The target is the addiction module toxin RelE from Coriobacteriales.

Target sequence: MHSCAVVYSPLALQDLDDIWDYIAVEQDNPAAAERIAEGILARIDLLSSFPESGTPLSSIYPLRSDYRFVVCGNYLAFYRFHQKVYIDRVLHRKRDYLQILLAK

Starting nanobody (VHH) binder, numbered sequentially along its chain: EVQLVESGGGLVQAGGSLRLFCAASGFTFGTGRIAWLRQAPGKRREWVALILRGDSTKYADSVKDRFTISRDNAKNTVSLQMNSLKPEDTAIYFCARLFAGRVLLWGQGTQVTVSS

This is the structural model for those sequences.
Amino acid sequence: MHSCAVVYSPLALQDLDDIWDYIAVEQDNPAAAERIAEGILARIDLLSSFPESGTPLSSIYPLRSDYRFVVCGNYLAFYRFHQKVYIDRVLHRKRDYLQILLAK
Amino acid sequence: EVQLVESGGGLVQAGGSLRLFCAASGFTFGTGRIAWLRQAPGKRREWVALILRGDSTKYADSVKDRFTISRDNAKNTVSLQMNSLKPEDTAIYFCARLFAGRVLLWGQGTQVTVSS
């Protein structure tokens, strides 16, 4: 199986920047920001080889959705797989991510 | 969907100037970290210029004082002004969108050729 392209949405890019800024700046902890950011990227990178390895959102909630997610420490990376891996959002696991993902 | 597109490359005489542009498609640069890199024939891709959050800049020693990176968020572009060009500046120039020291998105590159 060839590796699949991983494509970040505009909102996912902003989510990543927000995570880094919160830890590095608001919490004044650039070392932790680096470790957490690298952990997120490393977990997402595995999707290029294993694009269906994430948990389908529909397996947990009674809804129709093509979203999947992977756990990256305290963050969830939400994605869809349609020939490519589309990273739609990277959100803290305690946020109301269903409302965020399903809002228009 | 999201991509970076470089432009402005071409042939220029030594001592001349050239301005490269990197346009973001499908997303906005905002305060993201953007780099220019270059790859000369037979050499490794090397770092050239970097613009950071807050628009501070860093340059490789080989281009310092000759090249200027700048960001124009109104046009959603990053540019590289290259002055006093030398034949050793001949390379394919790439822009890259960074996060946490990694490149998340590469452009396809634009050729710069400096004739003596």
């Amino acid at each position: 199986m060839h590796s699949c392209a991983v494509v970040y949405s505009p909102l996912a890019l902003q989510d990543l920047d927000d995570i880094w800024d919160y830890i590095a700046v608001e919490q004044d902890n650039p070392a932790a920001a680096e470790r957490i950011a690298e952990g997120i990227l490393a977990r997402i990178d595995l999707l290029s080889s294993f694009p269906e390895s994430g948990t389908p959102l529909s397996s947990i909630y009674p809804l129709r959705s093509d979203y999947r997610f992977v756990v990256c420490g305290n963050y969830l990376a939400f994605y869809r797989f349609h020939q490519k891996v589309y990273i739609d959002r990277v959100l803290h696991r305690k946020r109301d991510y269903l409302q965020i993902l399903l809002a228009k | 969907e999201v991509q970076l597109v470089e432009s402005g490359g071409g042939l220029v005489q030594a001592g001349g100037s050239l301005r490269l542009f990197c346009a973001a498609s499908g997303f906005t640069f905002g305060t993201g970290r953007i780099a220019w890199l270059r790859q000369a024939p037979g050499k490794r891709r090397e770092w050239v210029a970097l613009i950071l959050r807050g628009d501070s800049t860093k340059y490789a020693d080989s281009v310092k004082d000759r090249f200027t990176i700048s960001r124009d968020n109104a046009k959603n572009t990053v540019s590289l002004q290259m002055n006093s060009l030398k034949p050793e500046d001949t390379a394919i120039y790439f822009c890259a969108r960074l996060f946490a020291g990694r490149v998340l998105l590469w452009g396809q590159g634009t050729q710069v050729t400096v004739s003596s």

Every structure and outcome described here is computed, and nothing about binding has been measured.

## Round 1: position 99

Changing F to Y at position 99, in the binder's CDR3, leaves the ranking about the same. F99 rests against target L16, W20, A37 and L41. Tyrosine adds a hydrogen bond to the L16 backbone but gives up packing with W20, while binder R33 gains a salt bridge to target E34. These differences may cancel, and the starting sequence remains the working design.

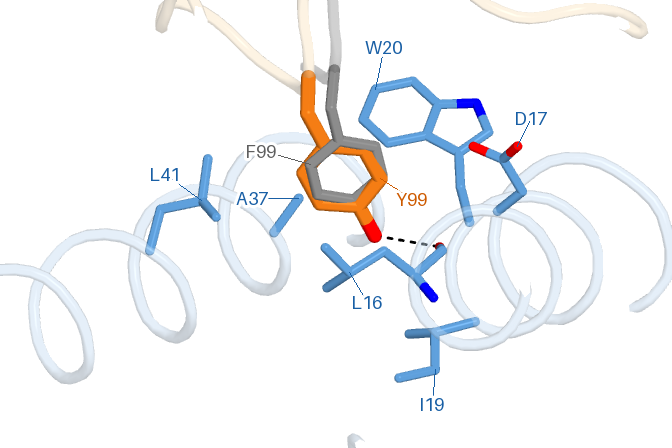
F to Y at position 99, with the old side chain in gray, the new one in orange and target residues, including L16, W20, A37 and L41, in blue. Here and below, any dashes link polar atoms that lie close in one sampled model; some don't hold up in repeat predictions, and the text doesn't count them.

## Round 2: position 97

A change from R to Y at position 97, also in CDR3, is predicted to impair binding. R97 forms a salt bridge with target D17, whereas the tyrosine cannot be placed reliably. Removing the positive partner of this aspartate is the likely cost, and R97 stays.

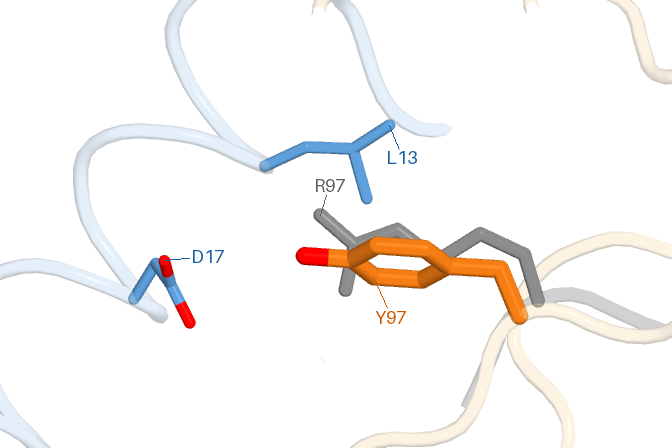
R to Y at position 97, beside target L13 and D17.

## Round 3: position 101

The change of G to R at position 101 in CDR3 is computed to be favorable. Glycine has no consistent contact with the target, but arginine reaches target E34 and forms a salt bridge. A long, positive side chain appears to suit this acidic site. R101 enters the working design.

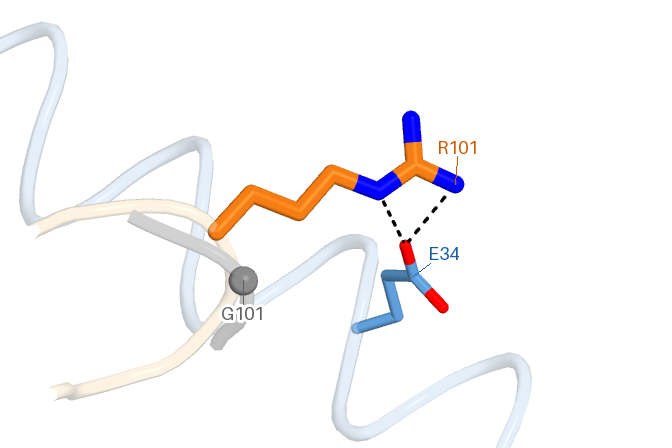
G to R at position 101, with target E34.

## Round 4: positions 53 and 97

With R to P at position 53 in CDR2 and R to F at position 97, the design ranks worse. The arginines pair with target D21 and D17, respectively, and the placement of both replacements is uncertain. Neither is charged, and proline may also constrain its loop, but the effects cannot be separated. Both changes are discarded.

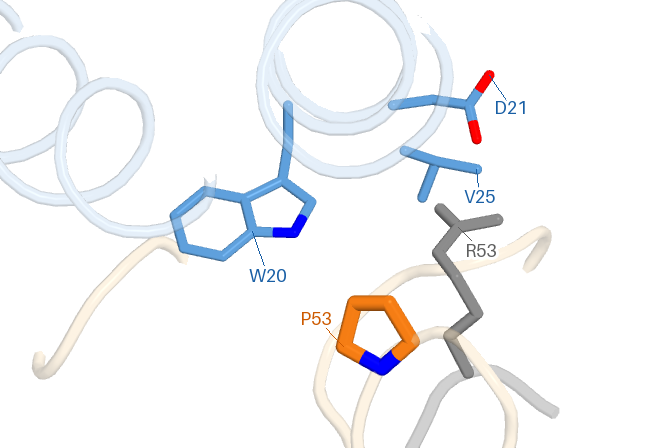
R to P at position 53, near target W20, D21 and V25.

## Round 5: position 104

Changing L to I at position 104 in CDR3 is computed to be roughly neutral. Both isomers lie against target Y8 and L13, consistent with their similar size and hydrophobicity. Binder V2 gains contact with target L13 and binder R33 pairs with target E34, without an evident benefit. The working design keeps L104.

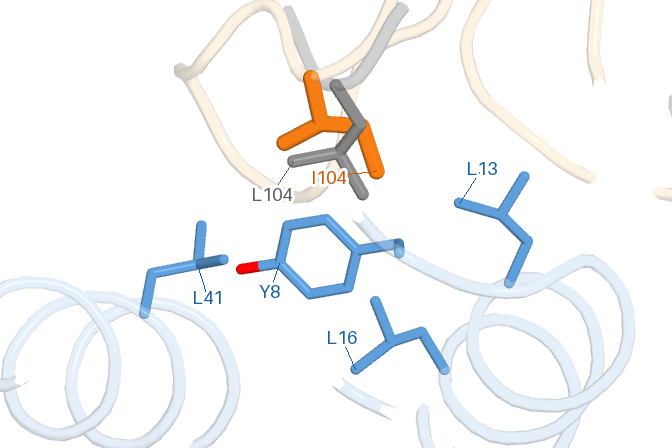
L to I at position 104, among target Y8, L13, L16 and L41.

## Round 6: positions 26 and 97

Together, G to F at position 26 in CDR1 and R to Y at position 97 are computed to be unfavorable. F26 settles against target P10, which glycine only grazes, but Y97 replaces the salt bridge to target D17 with a marginal contact. New contacts from binder T31 to target D21 and from binder A100 to target E38 do not compensate. Round 2 suggests that Y97 is responsible, leaving the value of F26 unknown. Neither is adopted.

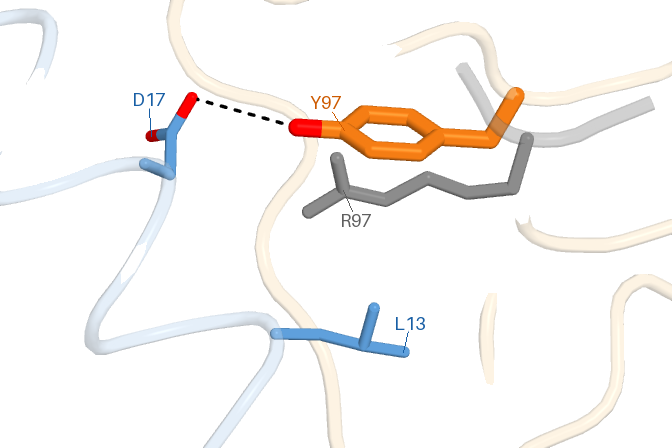
R to Y at position 97, shown with target L13 and D17.

## Round 7: position 53

The design ranks about the same after a change of R to H at position 53. The salt bridge to target D21 gives way to a hydrogen bond, and histidine also meets target V25. Elsewhere, binder T31 hydrogen-bonds to D21 and binder R33 pairs with target E34, while binder R102 loses its salt bridge to target E38. The exchange seems balanced, and R53 is retained.

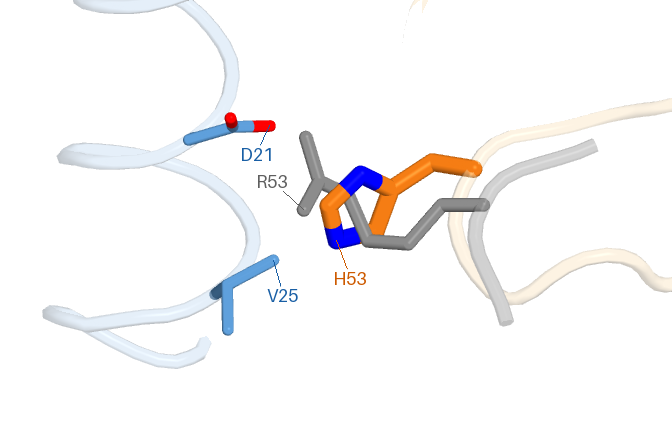
R to H at position 53, beside target D21 and V25.

## Round 8: position 104

Changing L to Y at position 104 is predicted to impair binding severely. Leucine fits against target Y8 and L13, whereas tyrosine has no well-defined placement. Its rigid ring and polar hydroxyl may be hard to accommodate on this hydrophobic surface. The change is rejected.

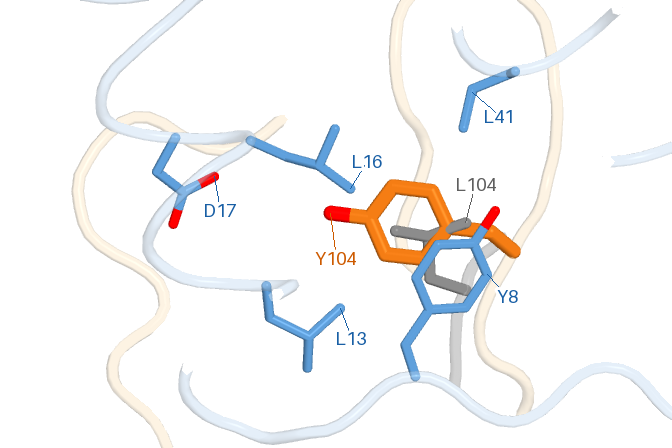
L to Y at position 104, with target residues including Y8, L13 and L41.

## Round 9: position 99

With F to K at position 99, the design ranks far worse. Phenylalanine covers the patch formed by target L16, W20, A37 and L41, and lysine cannot be positioned there with confidence. Losing the ring and bringing a charge into nonpolar surroundings probably both contribute. F99 stays.

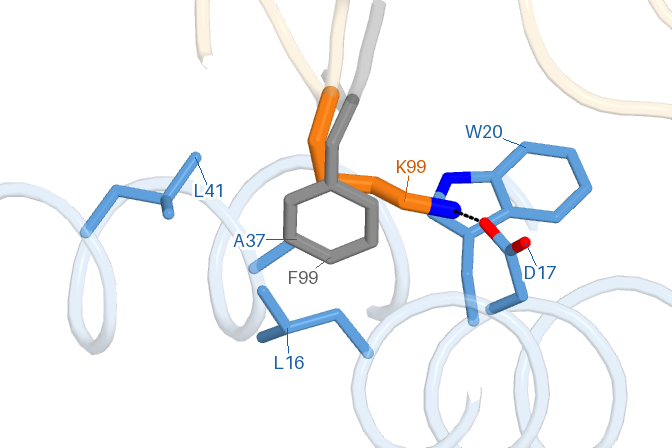
F to K at position 99, among target L16, D17, W20, A37 and L41.

## Round 10: positions 53 and 100

The combination of R to N at position 53 and A to G at position 100, in CDR3, is predicted to improve binding. Where R53 pairs with target D21, N53 both hydrogen-bonds to and lies against target W20. Position 100 makes only glancing contacts before and after.

Neighboring binder residues also adjust: T31 hydrogen-bonds to D21, R33 leans on W20, and R97 adds a hydrogen bond to the backbone of target L13. The smaller residues may let the loops settle more closely, although neither can be credited alone. Both join the working design.

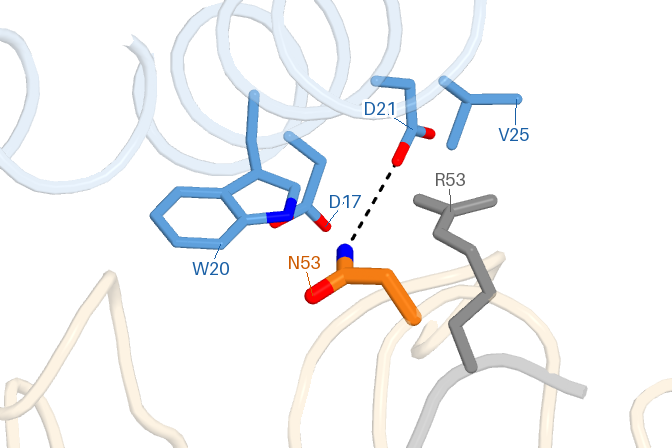
R to N at position 53, near target D17, W20, D21 and V25.

## Round 11: position 101

Reverting R to G at position 101 is computed to be unfavorable. The salt bridge with target E34 disappears, leaving only a faint contact. This mirrors round 3 and supports the value of a positive side chain here, so R101 is kept.

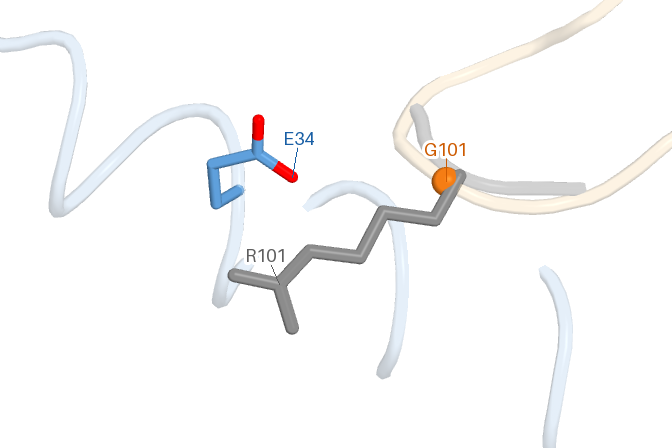
R to G at position 101, beside target E34.

## Round 12: position 99

A change of F to I at position 99 ranks far worse. Isoleucine still meets target L16 and L41, but no longer W20 or A37. Binder R33 and N53 also lose their packing with W20, and binder R97 loses its hydrogen bond to target L13, although binder R101 gains a backbone hydrogen bond with target E34. The shorter, branched side chain seems unable to span the patch or support the surrounding contacts. The working design retains F99.

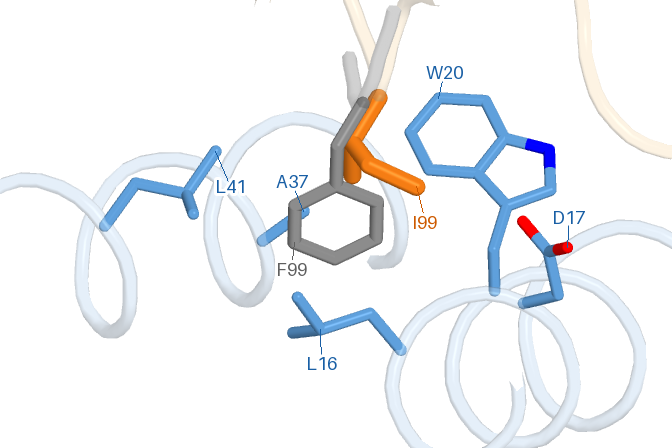
F to I at position 99, with target L16, D17, W20, A37 and L41.

## Round 13: position 53

Changing N to H at position 53 is predicted to impair binding. Histidine engages target D21 and V25, as in round 7, in place of asparagine's hydrogen bond and packing with target W20. Since histidine earlier ranks level with arginine, which also faces D21, W20 appears to be the more useful partner for this position. N53 remains.

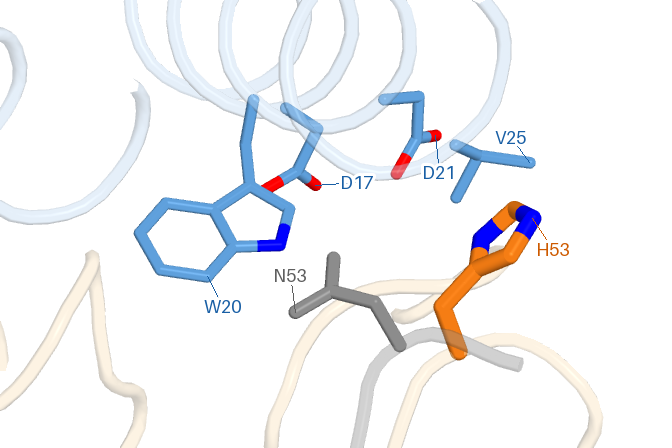
N to H at position 53, among target D17, W20, D21 and V25.

## Round 14: position 99

The change of F to L at position 99 is computed to be strongly unfavorable. Leucine contacts the same target residues, L16, W20, A37 and L41, so its own partners do not explain the result. However, binder N53 loses its hold on W20 and binder R97 loses its hydrogen bond to target L13. A flat aromatic ring may set a geometry on which these neighbors depend. Leucine is not carried forward.

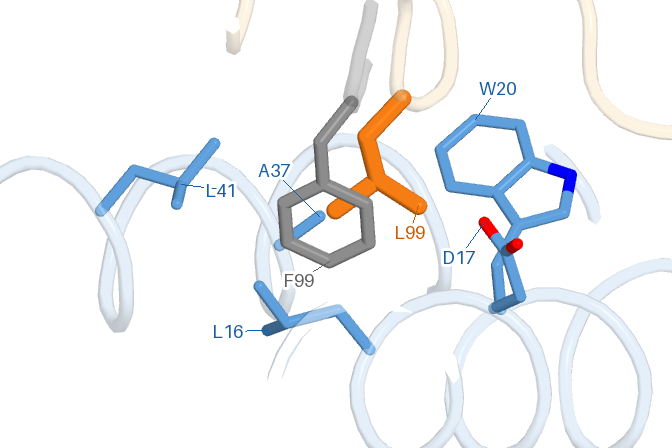
F to L at position 99, beside target L16, D17, W20, A37 and L41.

## Round 15: position 101

Predicted binding is essentially unchanged by R to K at position 101. Lysine only brushes target E34, where arginine forms a salt bridge. Because glycine is similarly peripheral yet ranks worse, positive charge near E34 may matter more than a fixed pairing. The working design continues with R101.

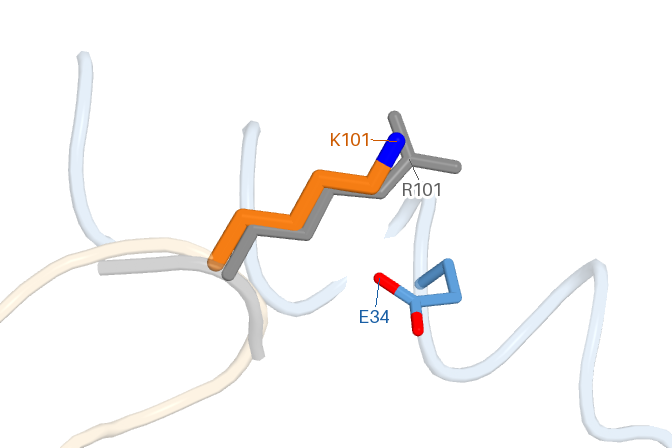
R to K at position 101, near target E34.

## Round 16: positions 99 and 101

Combining F to W at position 99 with R to E at position 101 makes the design rank far worse. Tryptophan extends to target I19 and I40 and hydrogen-bonds to the backbone of target L16, but loses contact with target W20. E101 puts a negative charge beside target E34 in place of a salt bridge, and binder R97 loses its hydrogen bond to target L13. Repulsion is a plausible cause, although the larger ring may also contribute. Both changes are dropped.

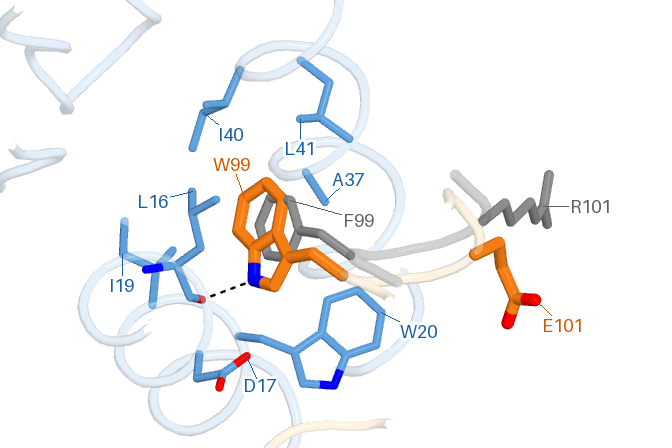
F to W at position 99 and R to E at position 101, with target residues including L16, I19, W20 and I40.

## Round 17: position 104

In the present working design, L to Y at position 104 is again computed to be strongly unfavorable. Leucine now rests on target Y8 and L41, while the position of tyrosine remains unresolved. The agreement with round 8 suggests a poor fit to the site itself, and tyrosine is set aside.

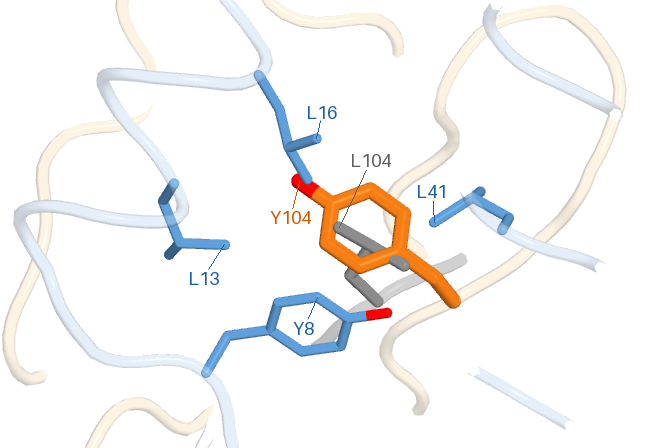
L to Y at position 104, near target Y8, L13, L16 and L41.

## Round 18: position 104

With L to I at position 104, the design ranks better. Isoleucine keeps the contacts with target Y8 and L41 and restores the one with target L13 that leucine loses in round 10. Binder F99 also reaches target I40. The same change may be neutral in round 5 because leucine there still meets L13, which illustrates how a substitution can depend on its background. I104 is carried forward.

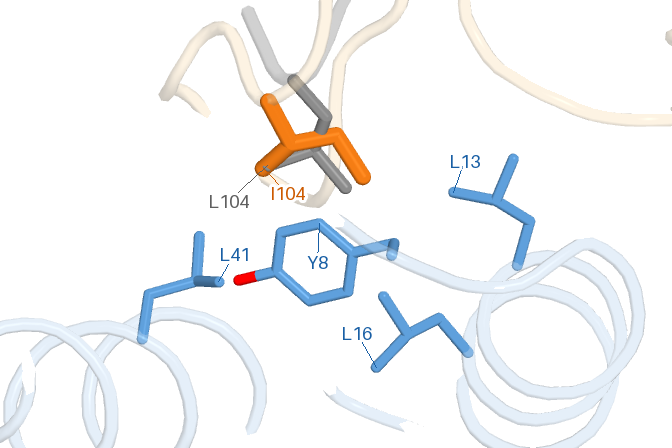
L to I at position 104, with target Y8, L13, L16 and L41.

## Round 19: position 31

Changing T to N at position 31 in CDR1 is predicted to impair binding. Threonine hydrogen-bonds to target D21, which asparagine scarcely contacts, and binder N53 also loses its packing against target W20. Both side chains can donate a hydrogen bond, so the placement of threonine's hydroxyl probably matters. T31 is kept.

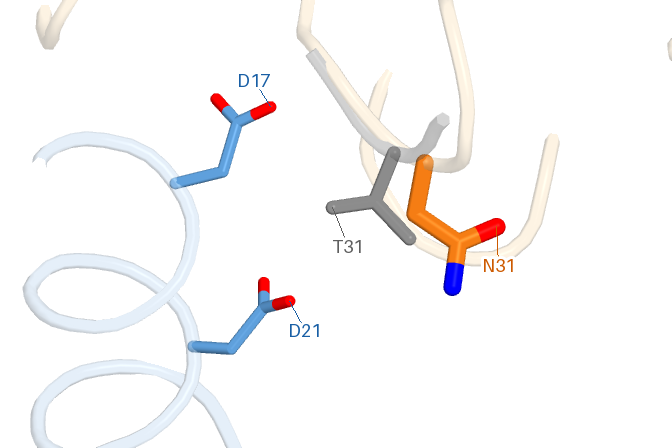
T to N at position 31, beside target D17 and D21.

## The resulting design and the target's preferences

The best design overall is that of round 18, which carries R to N at position 53, A to G at position 100, G to R at position 101 and L to I at position 104. It ranks far better than the start, and its interface is predicted with moderate confidence.

Final sequence: EVQLVESGGGLVQAGGSLRLFCAASGFTFGTGRIAWLRQAPGKRREWVALILNGDSTKYADSVKDRFTISRDNAKNTVSLQMNSLKPEDTAIYFCARLFGRRVILWGQGTQVTVSS

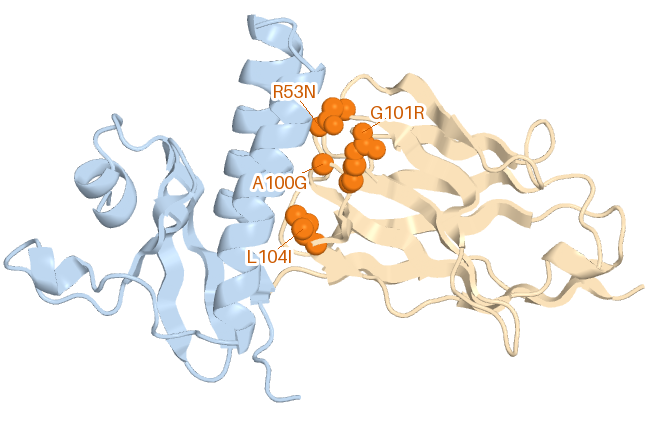
The final complex, with the target in pale blue, the binder in pale orange and side chains that differ from the start as orange spheres.

The predictions favor a binder whose CDR3 covers the target's largely helical hydrophobic surface. Position 99 is best served by phenylalanine against target L16, W20, A37, I40 and L41, with tyrosine comparable in the starting background. Position 104 suits a branched aliphatic residue, preferably isoleucine in the final context, against target Y8, L13 and L41.

Around this core, the predictions favor arginine at 97 for target D17, threonine at 31 for target D21, and asparagine at 53 for target W20, accompanied by G100, whose separate effect is unknown. Arginine or lysine suits position 101 near target E34, although binder R33 supplies that salt bridge in the final model. Binder R102 pairs with target E38 and D45, and binder V2 and F27 cover target P10, but these positions are never varied.

The changes to avoid, on these predictions, are aliphatic or charged residues at 99, tyrosine at 104, aromatic replacements for R97, histidine in place of N53, asparagine at 31, and loss of the positive charge at 101.